Interviewer: A lone arginine sits near a pair of cysteines on our target, a bacterial heavy metal transport/detoxification protein.

The target sequence is: MKYIFDVPDVSCGHCKMRIESALGKESEVTSCNVDIEAKTAEVESSLDADQLIHLIDEAGYDATLKA

The starting minibinder, 92 residues long, is: GPAGDHYSPREALKAGNKALDEVLMESEGKLSDEETARLVKDRLAEHLGVESEKGMKSAARALMSQFLKVFPDAPPTSLAYRVFTNVYEMAN

In silico complex, binder last:
């Protein structure tokens, strides 16, 4: 399932790398792309949104599911 | 602050990430690791509401603990590792 999260504190390439690295460790996450300008994370995963928000939270970023 | 001298590792990392990114944007990446860490330490204290040296030690420990938990394989050459290590050393 594909999700798009708002990640308002993403501002540079280091944020993108940290989020993508943290999510990329999960076998259930098949893709993750952070867009620095849009402040979004697009995630393809079998995990639900709350589980993905928790993984992003553990990496040190707030995330909310984009409507 | 609201948690006394104890800070949630997850909230400390959120504040640390925010502080690092703000300092990098403001400095355009032109500062040394030590200069960056000095500014990050001050900004981290602002974001977490730290008002004491004891609180700063606790916040820096929480930040480093959570960072290493999530990124155990972070190379010593990574920017976040270098800067957060410097913040930890300055606070202790």
């Amino acid at each position: 399932m594909k999700y798009i999260f708002d990640v308002p504190d993403v501002s540079c390439g280091h944020c993108k790398m940290r989020i993508e690295s943290a999510l990329g460790k999960e076998s259930e996450v098949t893709s993750c792309n952070v867009d620095i300008e849009a402040k979004t994370a697009e995630v393809e995963s079998s995990l639900d949104a709350d589980q993905l928000i928790h993984l992003i939270d553990e990496a040190g970023y707030d995330a909310t599911l984009k409507a | 602050g609201p948690a006394g001298d104890h800070y949630s590792p997850r909230e400390a990392l959120k504040a640390g990430n925010k502080a690092l990114d703000e300092v990098l944007m403001e400095s355009e990446g032109k500062l040394s690791d030590e200069e960056t860490a000095r500014l990050v330490k001050d900004r981290l204290a602002e974001h977490l509401g730290v008002e004491s040296e004891k609180g700063m030690k606790s916040a820096a420990r929480a930040l480093m603990s959570q960072f290493l938990k999530v990124f155990p394989d972070a190379p010593p050459t990574s920017l976040a590792y270098r800067v957060f290590t410097n913040v930890y050393e300055m606070a202790n």

How do they meet?

Designer: Every structure and outcome here is a computed prediction, and none comes from an experiment. That arginine, target R18, pairs with binder D21. The binder's first helix also runs along target residues D57 to D62, while its third helix, the following loop and its fourth helix supply the other contacts. Each candidate carries swaps in the binder and is compared with the parent, the best design so far.

Interviewer: What does F to Y at position 84 do?

Designer: The modelled interface improves, and this becomes the parent. Neither ring makes steady contact with the target from this spot in the fourth helix, so the contacts don't explain the gain.

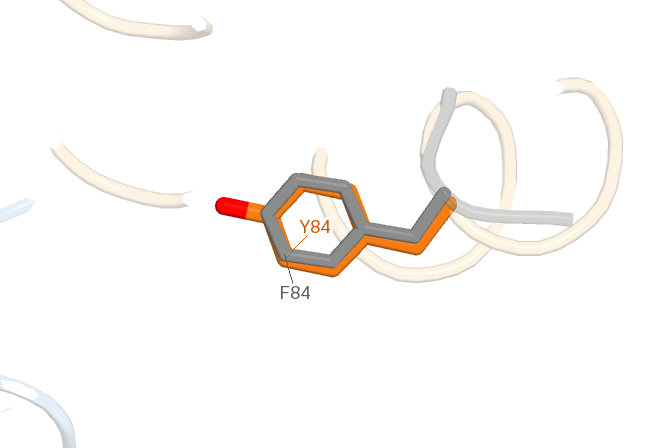
F to Y at position 84, with the old side chain gray and the new one orange; target residues, blue in close-ups, are too distant to appear. Throughout, dashed lines are the polar contacts of just the one model drawn; only those that persist from model to model count as bonds in the text.

Interviewer: And E to R at position 46?

Designer: Predicted binding is essentially unchanged, so the parent stays. This second-helix position doesn't engage the target with either charge.

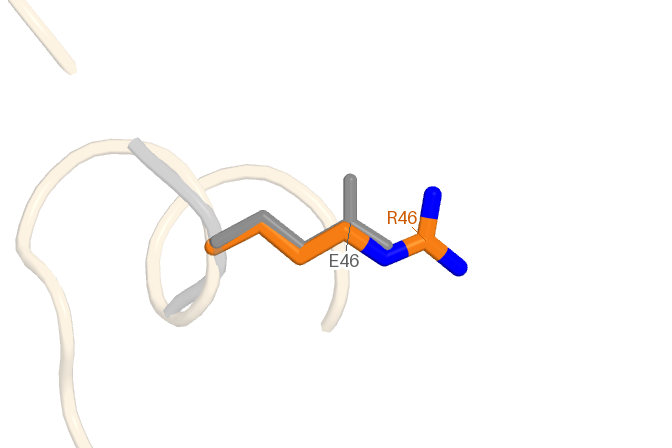
E to R at position 46, with no target residue near enough to draw.

Interviewer: What about L to I at position 13 with Q to E at position 66?

Designer: A large predicted loss, with no reliable placement of the binder. In the parent, L13 rests against target A59 and G60, and Q66, in the third helix, hydrogen bonds to the backbone of target E58. Glutamate cannot donate that kind of bond and may be repelled by E58, but the swaps come together, so neither takes sole blame.

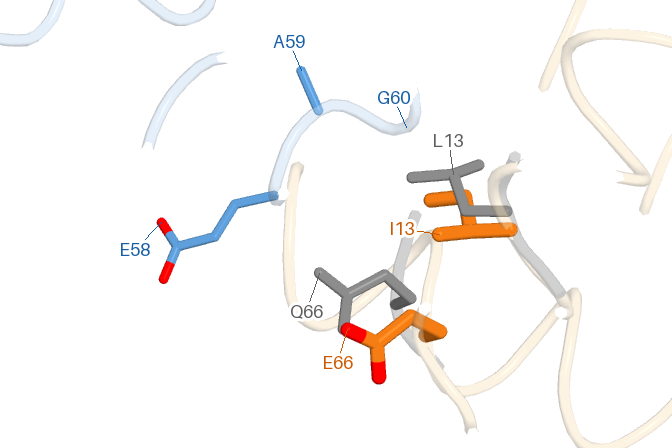
L to I at position 13 and Q to E at position 66, with target E58, A59 and G60.

Interviewer: Suppose L to I at position 13 comes with F to Y at position 71.

Designer: That candidate is predicted to bind more weakly. The binder's loop residue F71 lies against target R18 and A22. Tyrosine keeps those contacts, reaches target S21 and hydrogen bonds to the R18 backbone. I13 still meets target A59 and G60, but binder N17 loses its bond to the G60 backbone. Added contacts don't guarantee a gain.

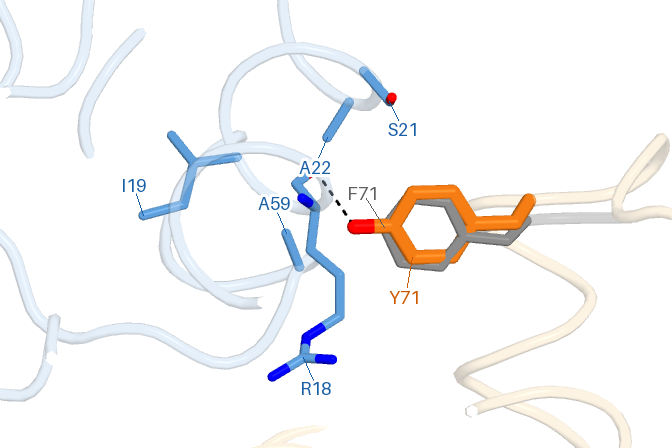
F to Y at position 71, with target R18, I19, S21, A22 and A59.

Interviewer: How does V to D at position 70 fare?

Designer: The modelled interface deteriorates sharply, leaving no trustworthy pose. Binder V70, in the third helix, nestles against target E58 and A59, and its backbone hydrogen bonds to target K25. Aspartate probably suffers by replacing a nonpolar contact with a negative charge beside E58.

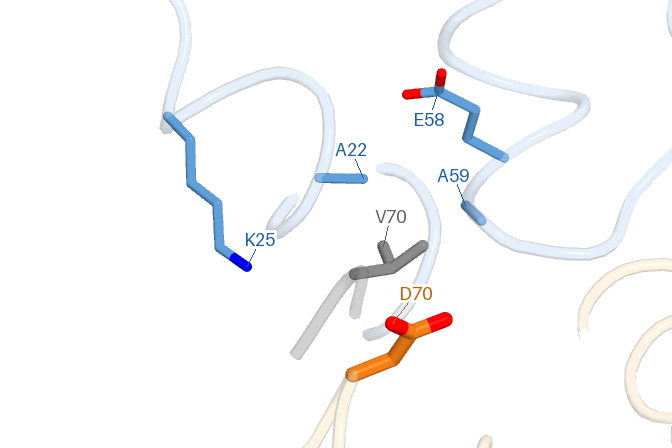
V to D at position 70, with target A22, K25, E58 and A59.

Interviewer: Take R to Q at position 10, L to V at position 13 and F to V at position 71.

Designer: Predicted binding is greatly reduced, and the binder's position becomes uncertain. Glutamine lacks the charge behind R10's salt bridge to target D57. The smaller valines may fall short of target A59 and G60 on one side and R18 and A22 on the other. Their separate costs are unknown.

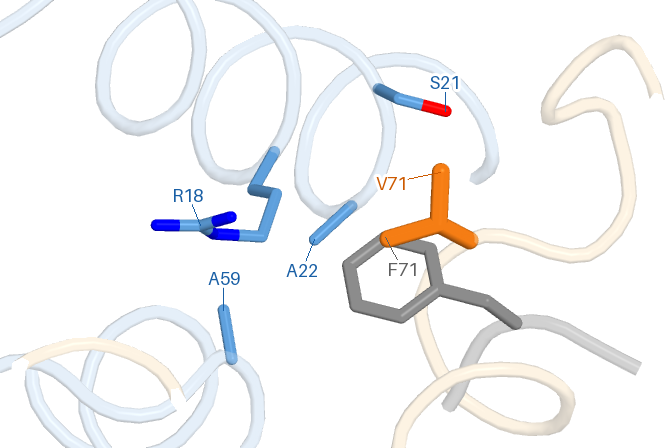
F to V at position 71, with target R18, S21, A22 and A59.

Interviewer: What does L to I at position 13 do alone?

Designer: It gives a predicted loss. Isoleucine still touches target A59 and G60, but binder K14 loses its packing against target D57 and D62, and binder N17 its bond to G60. Branching close to the backbone may shift how the first helix sits. This swap could account for some of the losses in the earlier pairs containing it.

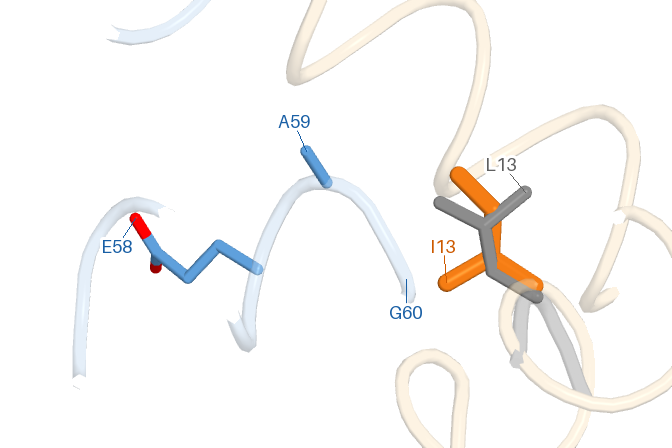
L to I at position 13, with target E58, A59 and G60.

Interviewer: And N to T at position 17 with L to E at position 24?

Designer: This is predicted to bind far more weakly, with no dependable pose. Binder N17 hydrogen bonds to the backbone of target A59 and G60 and leans on Y61, whereas binder L24 only grazes target H14. Threonine may be too short for those bonds, though its effect isn't isolated.

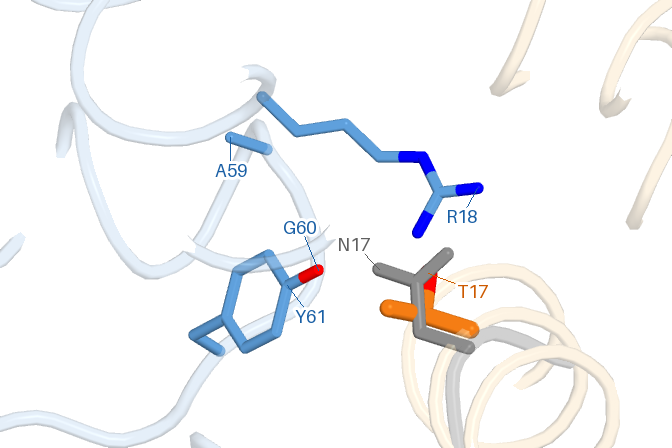
N to T at position 17, with target R18, A59, G60 and Y61.

Interviewer: What happens with R to I at position 10 and K to I at position 14?

Designer: The predicted loss is large, and no clear binding arrangement emerges. In the parent, R10 forms a salt bridge with target D57, and K14 with both D57 and D62. Isoleucines would leave that acidic patch without its positive partners, which is the likely cause.

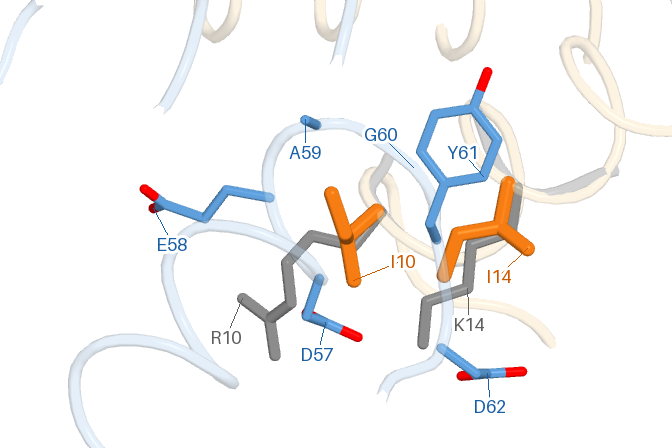
R to I at position 10 and K to I at position 14, laid onto the parent's pose, with target D57 through D62.

Interviewer: How about M to A at position 25 with A to D at position 80?

Designer: The modelled interface improves greatly, and both swaps enter the parent. In the fourth helix, A80 hardly reaches target R18, whereas D80 forms a salt bridge with it. Binder N17 gains packing and a hydrogen bond with R18 while losing its bond to target G60. Position 25, in the first helix, gives up a faint contact with target S11. The new charge pair is a plausible explanation, but this candidate doesn't separate the swaps.

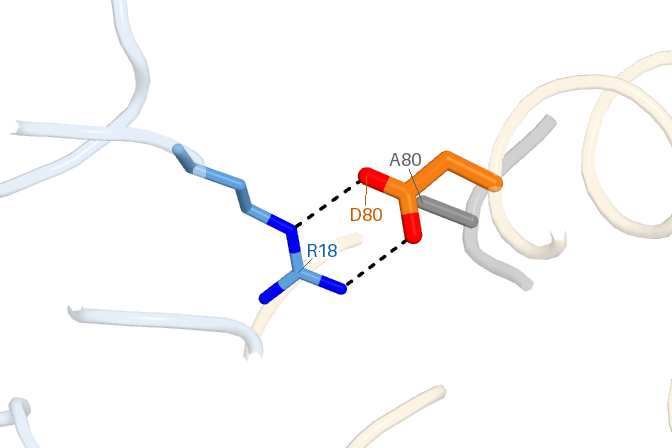
A to D at position 80, with target R18.

Interviewer: What comes of S to A at position 65?

Designer: Predicted binding holds about level, and the swap isn't kept. Neither side chain at this third-helix position has a lasting target contact.

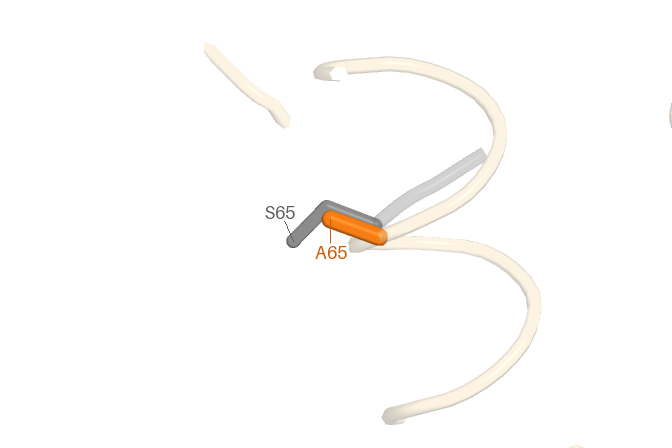
S to A at position 65, with no target residue in drawing range.

Interviewer: And D to E at position 5, S to A at position 65 and N to Q at position 92 together?

Designer: They bring a predicted gain, and all are carried forward. Positions 5 and 92 lie in loops, and none of the swapped residues contacts the target steadily, before or after. Binder L24 now settles against target H14, but the contacts don't show why.

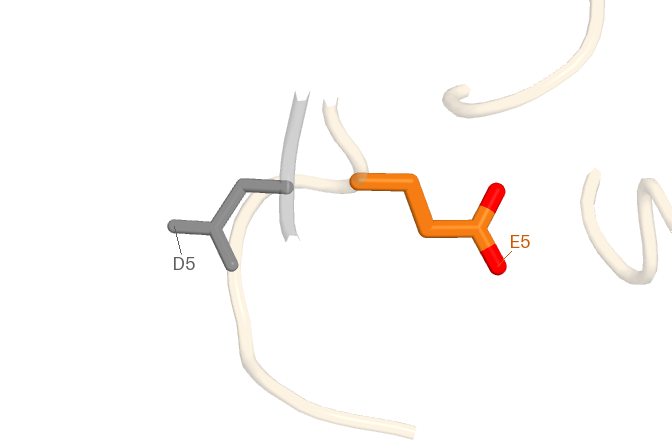
D to E at position 5, with no target residue close enough to show.

Interviewer: What about the reversal, Y to F at position 84?

Designer: Predicted binding is about the same, so Y84 stays. Tyrosine just brushes target R18, and phenylalanine makes no steady contact. The hydroxyl's earlier advantage isn't evident in this parent.

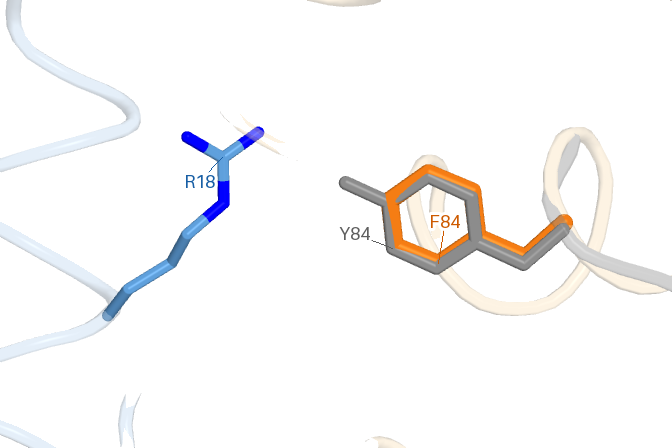
Y to F at position 84, with target R18.

Interviewer: How does F to S at position 71 turn out?

Designer: The modelled interface deteriorates badly. The ring's packing against target R18 and A22 disappears, and serine only skims target K25. Binder L24 also loses its packing on target H14. A small polar side chain apparently cannot cover this face of the target helix.

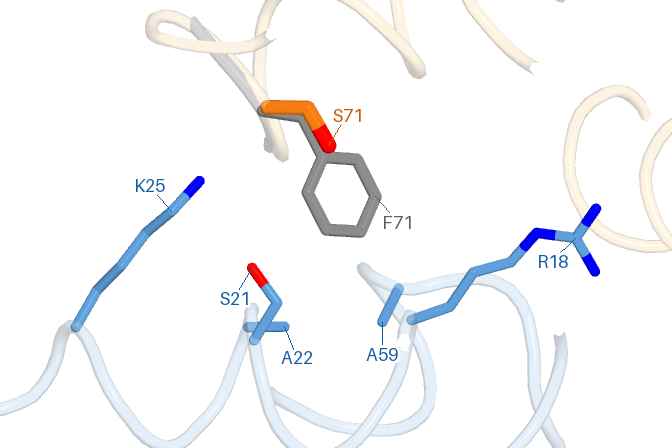
F to S at position 71, with target R18, S21, A22, K25 and A59.

Interviewer: Consider L to E at position 24 with A to S at position 65.

Designer: There is no real change in predicted binding, and the parent stands. Leucine's packing against target H14 dwindles to a glancing contact with glutamate, while position 65 stays off the target. That packing seems dispensable. It also points suspicion toward T17 in the earlier pair with E24, although the parent differs.

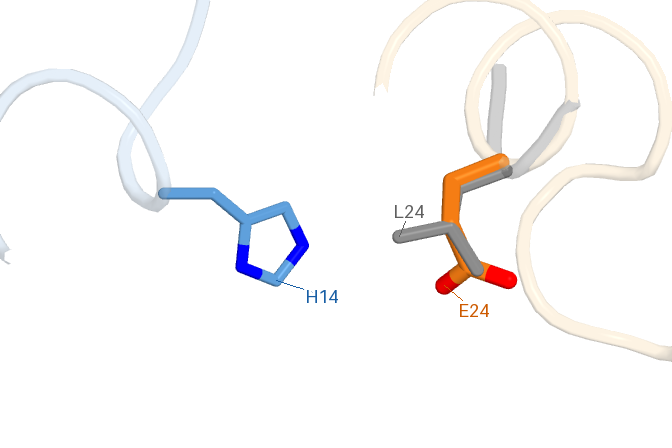
L to E at position 24, with target H14.

Interviewer: What of K to R at position 14 with N to L at position 17?

Designer: Predicted binding is much reduced. R14 keeps the salt bridges to target D57 and D62 and adds a bond to the D57 backbone. L17 still touches target R18, but loses asparagine's hydrogen bonds to R18 and A59 and its contact with Y61. Binder R10 and L13 also slip from target E58 and A59, respectively. Losing the polar group at 17 looks the likelier cause, though arginine may contribute.

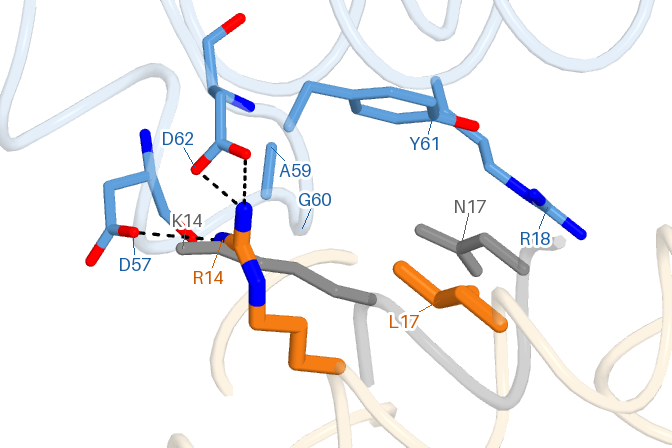
K to R at position 14 and N to L at position 17, with target R18, D57, A59, G60, Y61 and D62.

Interviewer: And D to N at position 21 with S to E at position 78?

Designer: This candidate is predicted to bind more tightly and becomes the parent. D21 touches target C12 and forms a salt bridge with R18, while N21 instead hydrogen bonds to target S11 and R18. Position 78, in the fourth helix, has no steady contact either way. Binder F71, P76 and T77 gain packing against target S21, R18 and M17, respectively, though binder N17 loses its bond to R18. With D80 supplying a negative charge, a neutral amide may suit position 21, but the credit belongs to the pair.

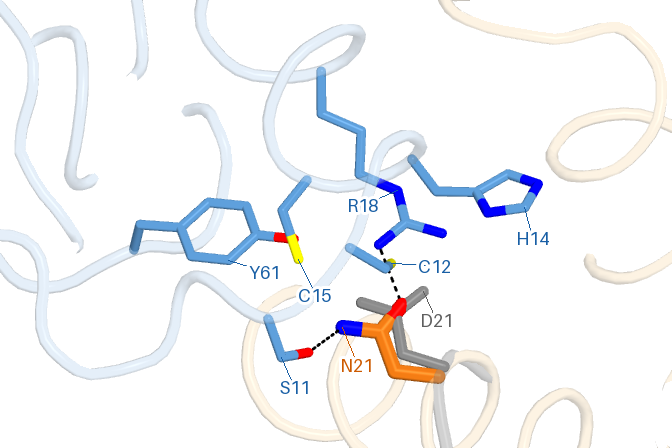
D to N at position 21, with target S11, C12, H14, C15, R18 and Y61.

Interviewer: What follows from D to A at position 80?

Designer: A large predicted loss. The salt bridge to target R18 goes, and alanine makes no steady contact. Binder N17 loses its packing on R18, and N21 its bonds to target S11 and R18. New contacts with target D9, A59 and G60 don't compensate. This single swap shows that D80 matters, perhaps because it holds R18 where other binder residues can reach it.

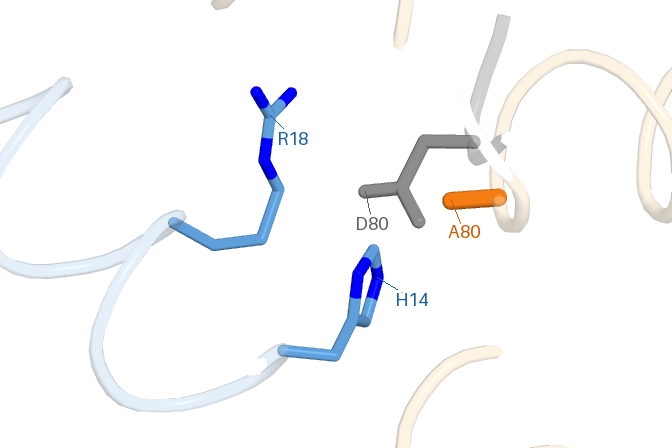
D to A at position 80, with target H14 and R18.

Interviewer: How about N to R at position 17, L to A at position 20 and F to I at position 71?

Designer: Predicted binding falls steeply, and the binder finds no convincing pose. In the parent, N17 meets target R18, Y61 and the A59 backbone, L20 in the first helix scarcely reaches R18, and F71 covers R18, S21 and A22. An arginine could crowd and repel R18, and isoleucine lacks the ring's broad face, but the effects can't be separated.

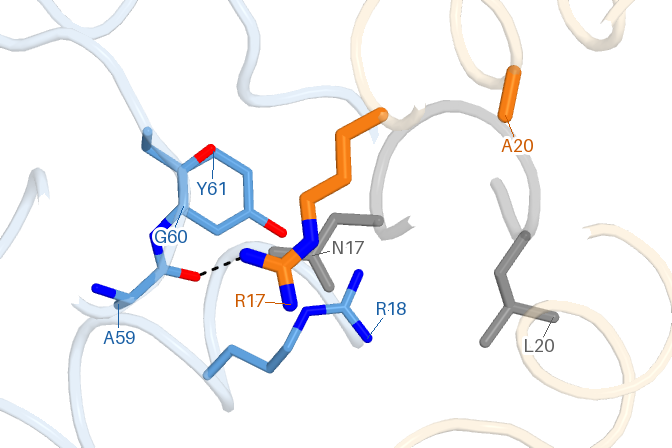
N to R at position 17 and L to A at position 20, with target R18, A59, G60 and Y61.

Interviewer: Which design comes out best?

Designer: The current parent, with a confidently modelled interface and a large predicted gain over the start. It carries D to E at position 5, D to N at position 21, M to A at position 25, S to A at position 65, S to E at position 78, A to D at position 80, F to Y at position 84 and N to Q at position 92.

Its sequence is: GPAGEHYSPREALKAGNKALNEVLAESEGKLSDEETARLVKDRLAEHLGVESEKGMKSAARALMAQFLKVFPDAPPTELDYRVYTNVYEMAQ

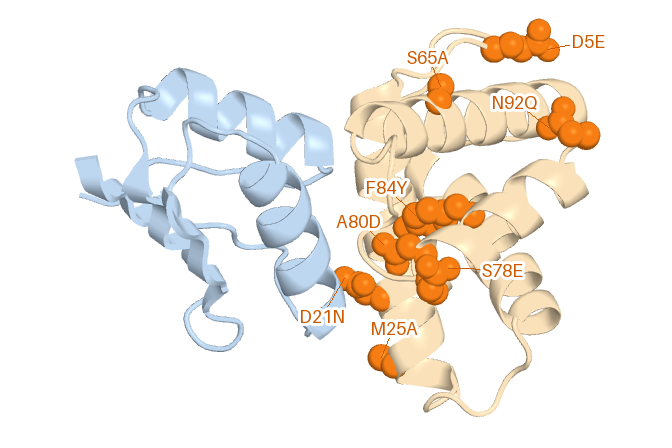
The whole final complex, with the target pale blue, the binder pale orange and side chains that differ from the start as orange spheres.

Interviewer: So what does this target want from a binder?

Designer: The predictions favor surrounding target R18 with an aspartate at binder position 80, asparagines at 17 and 21, and a phenylalanine at 71. They favor positive side chains facing the acidic patch: binder R10 and K14 toward target D57 and D62, with binder K69 also pairing with target E58 in the final model. Around target A59, they favor nonpolar binder L13 and V70, with Q66 bonding to the target backbone nearby.

Single swaps support the choices at binder positions 13, 70, 71 and 80, while the rest rely on combined swaps or modelled contacts. Positions 24, 46 and 65 appear tolerant. The predictions argue against isoleucine at 13, acids beside target E58, small residues at 71, replacing the amide at 17, and removing the charges at 10 and 14 or at 80.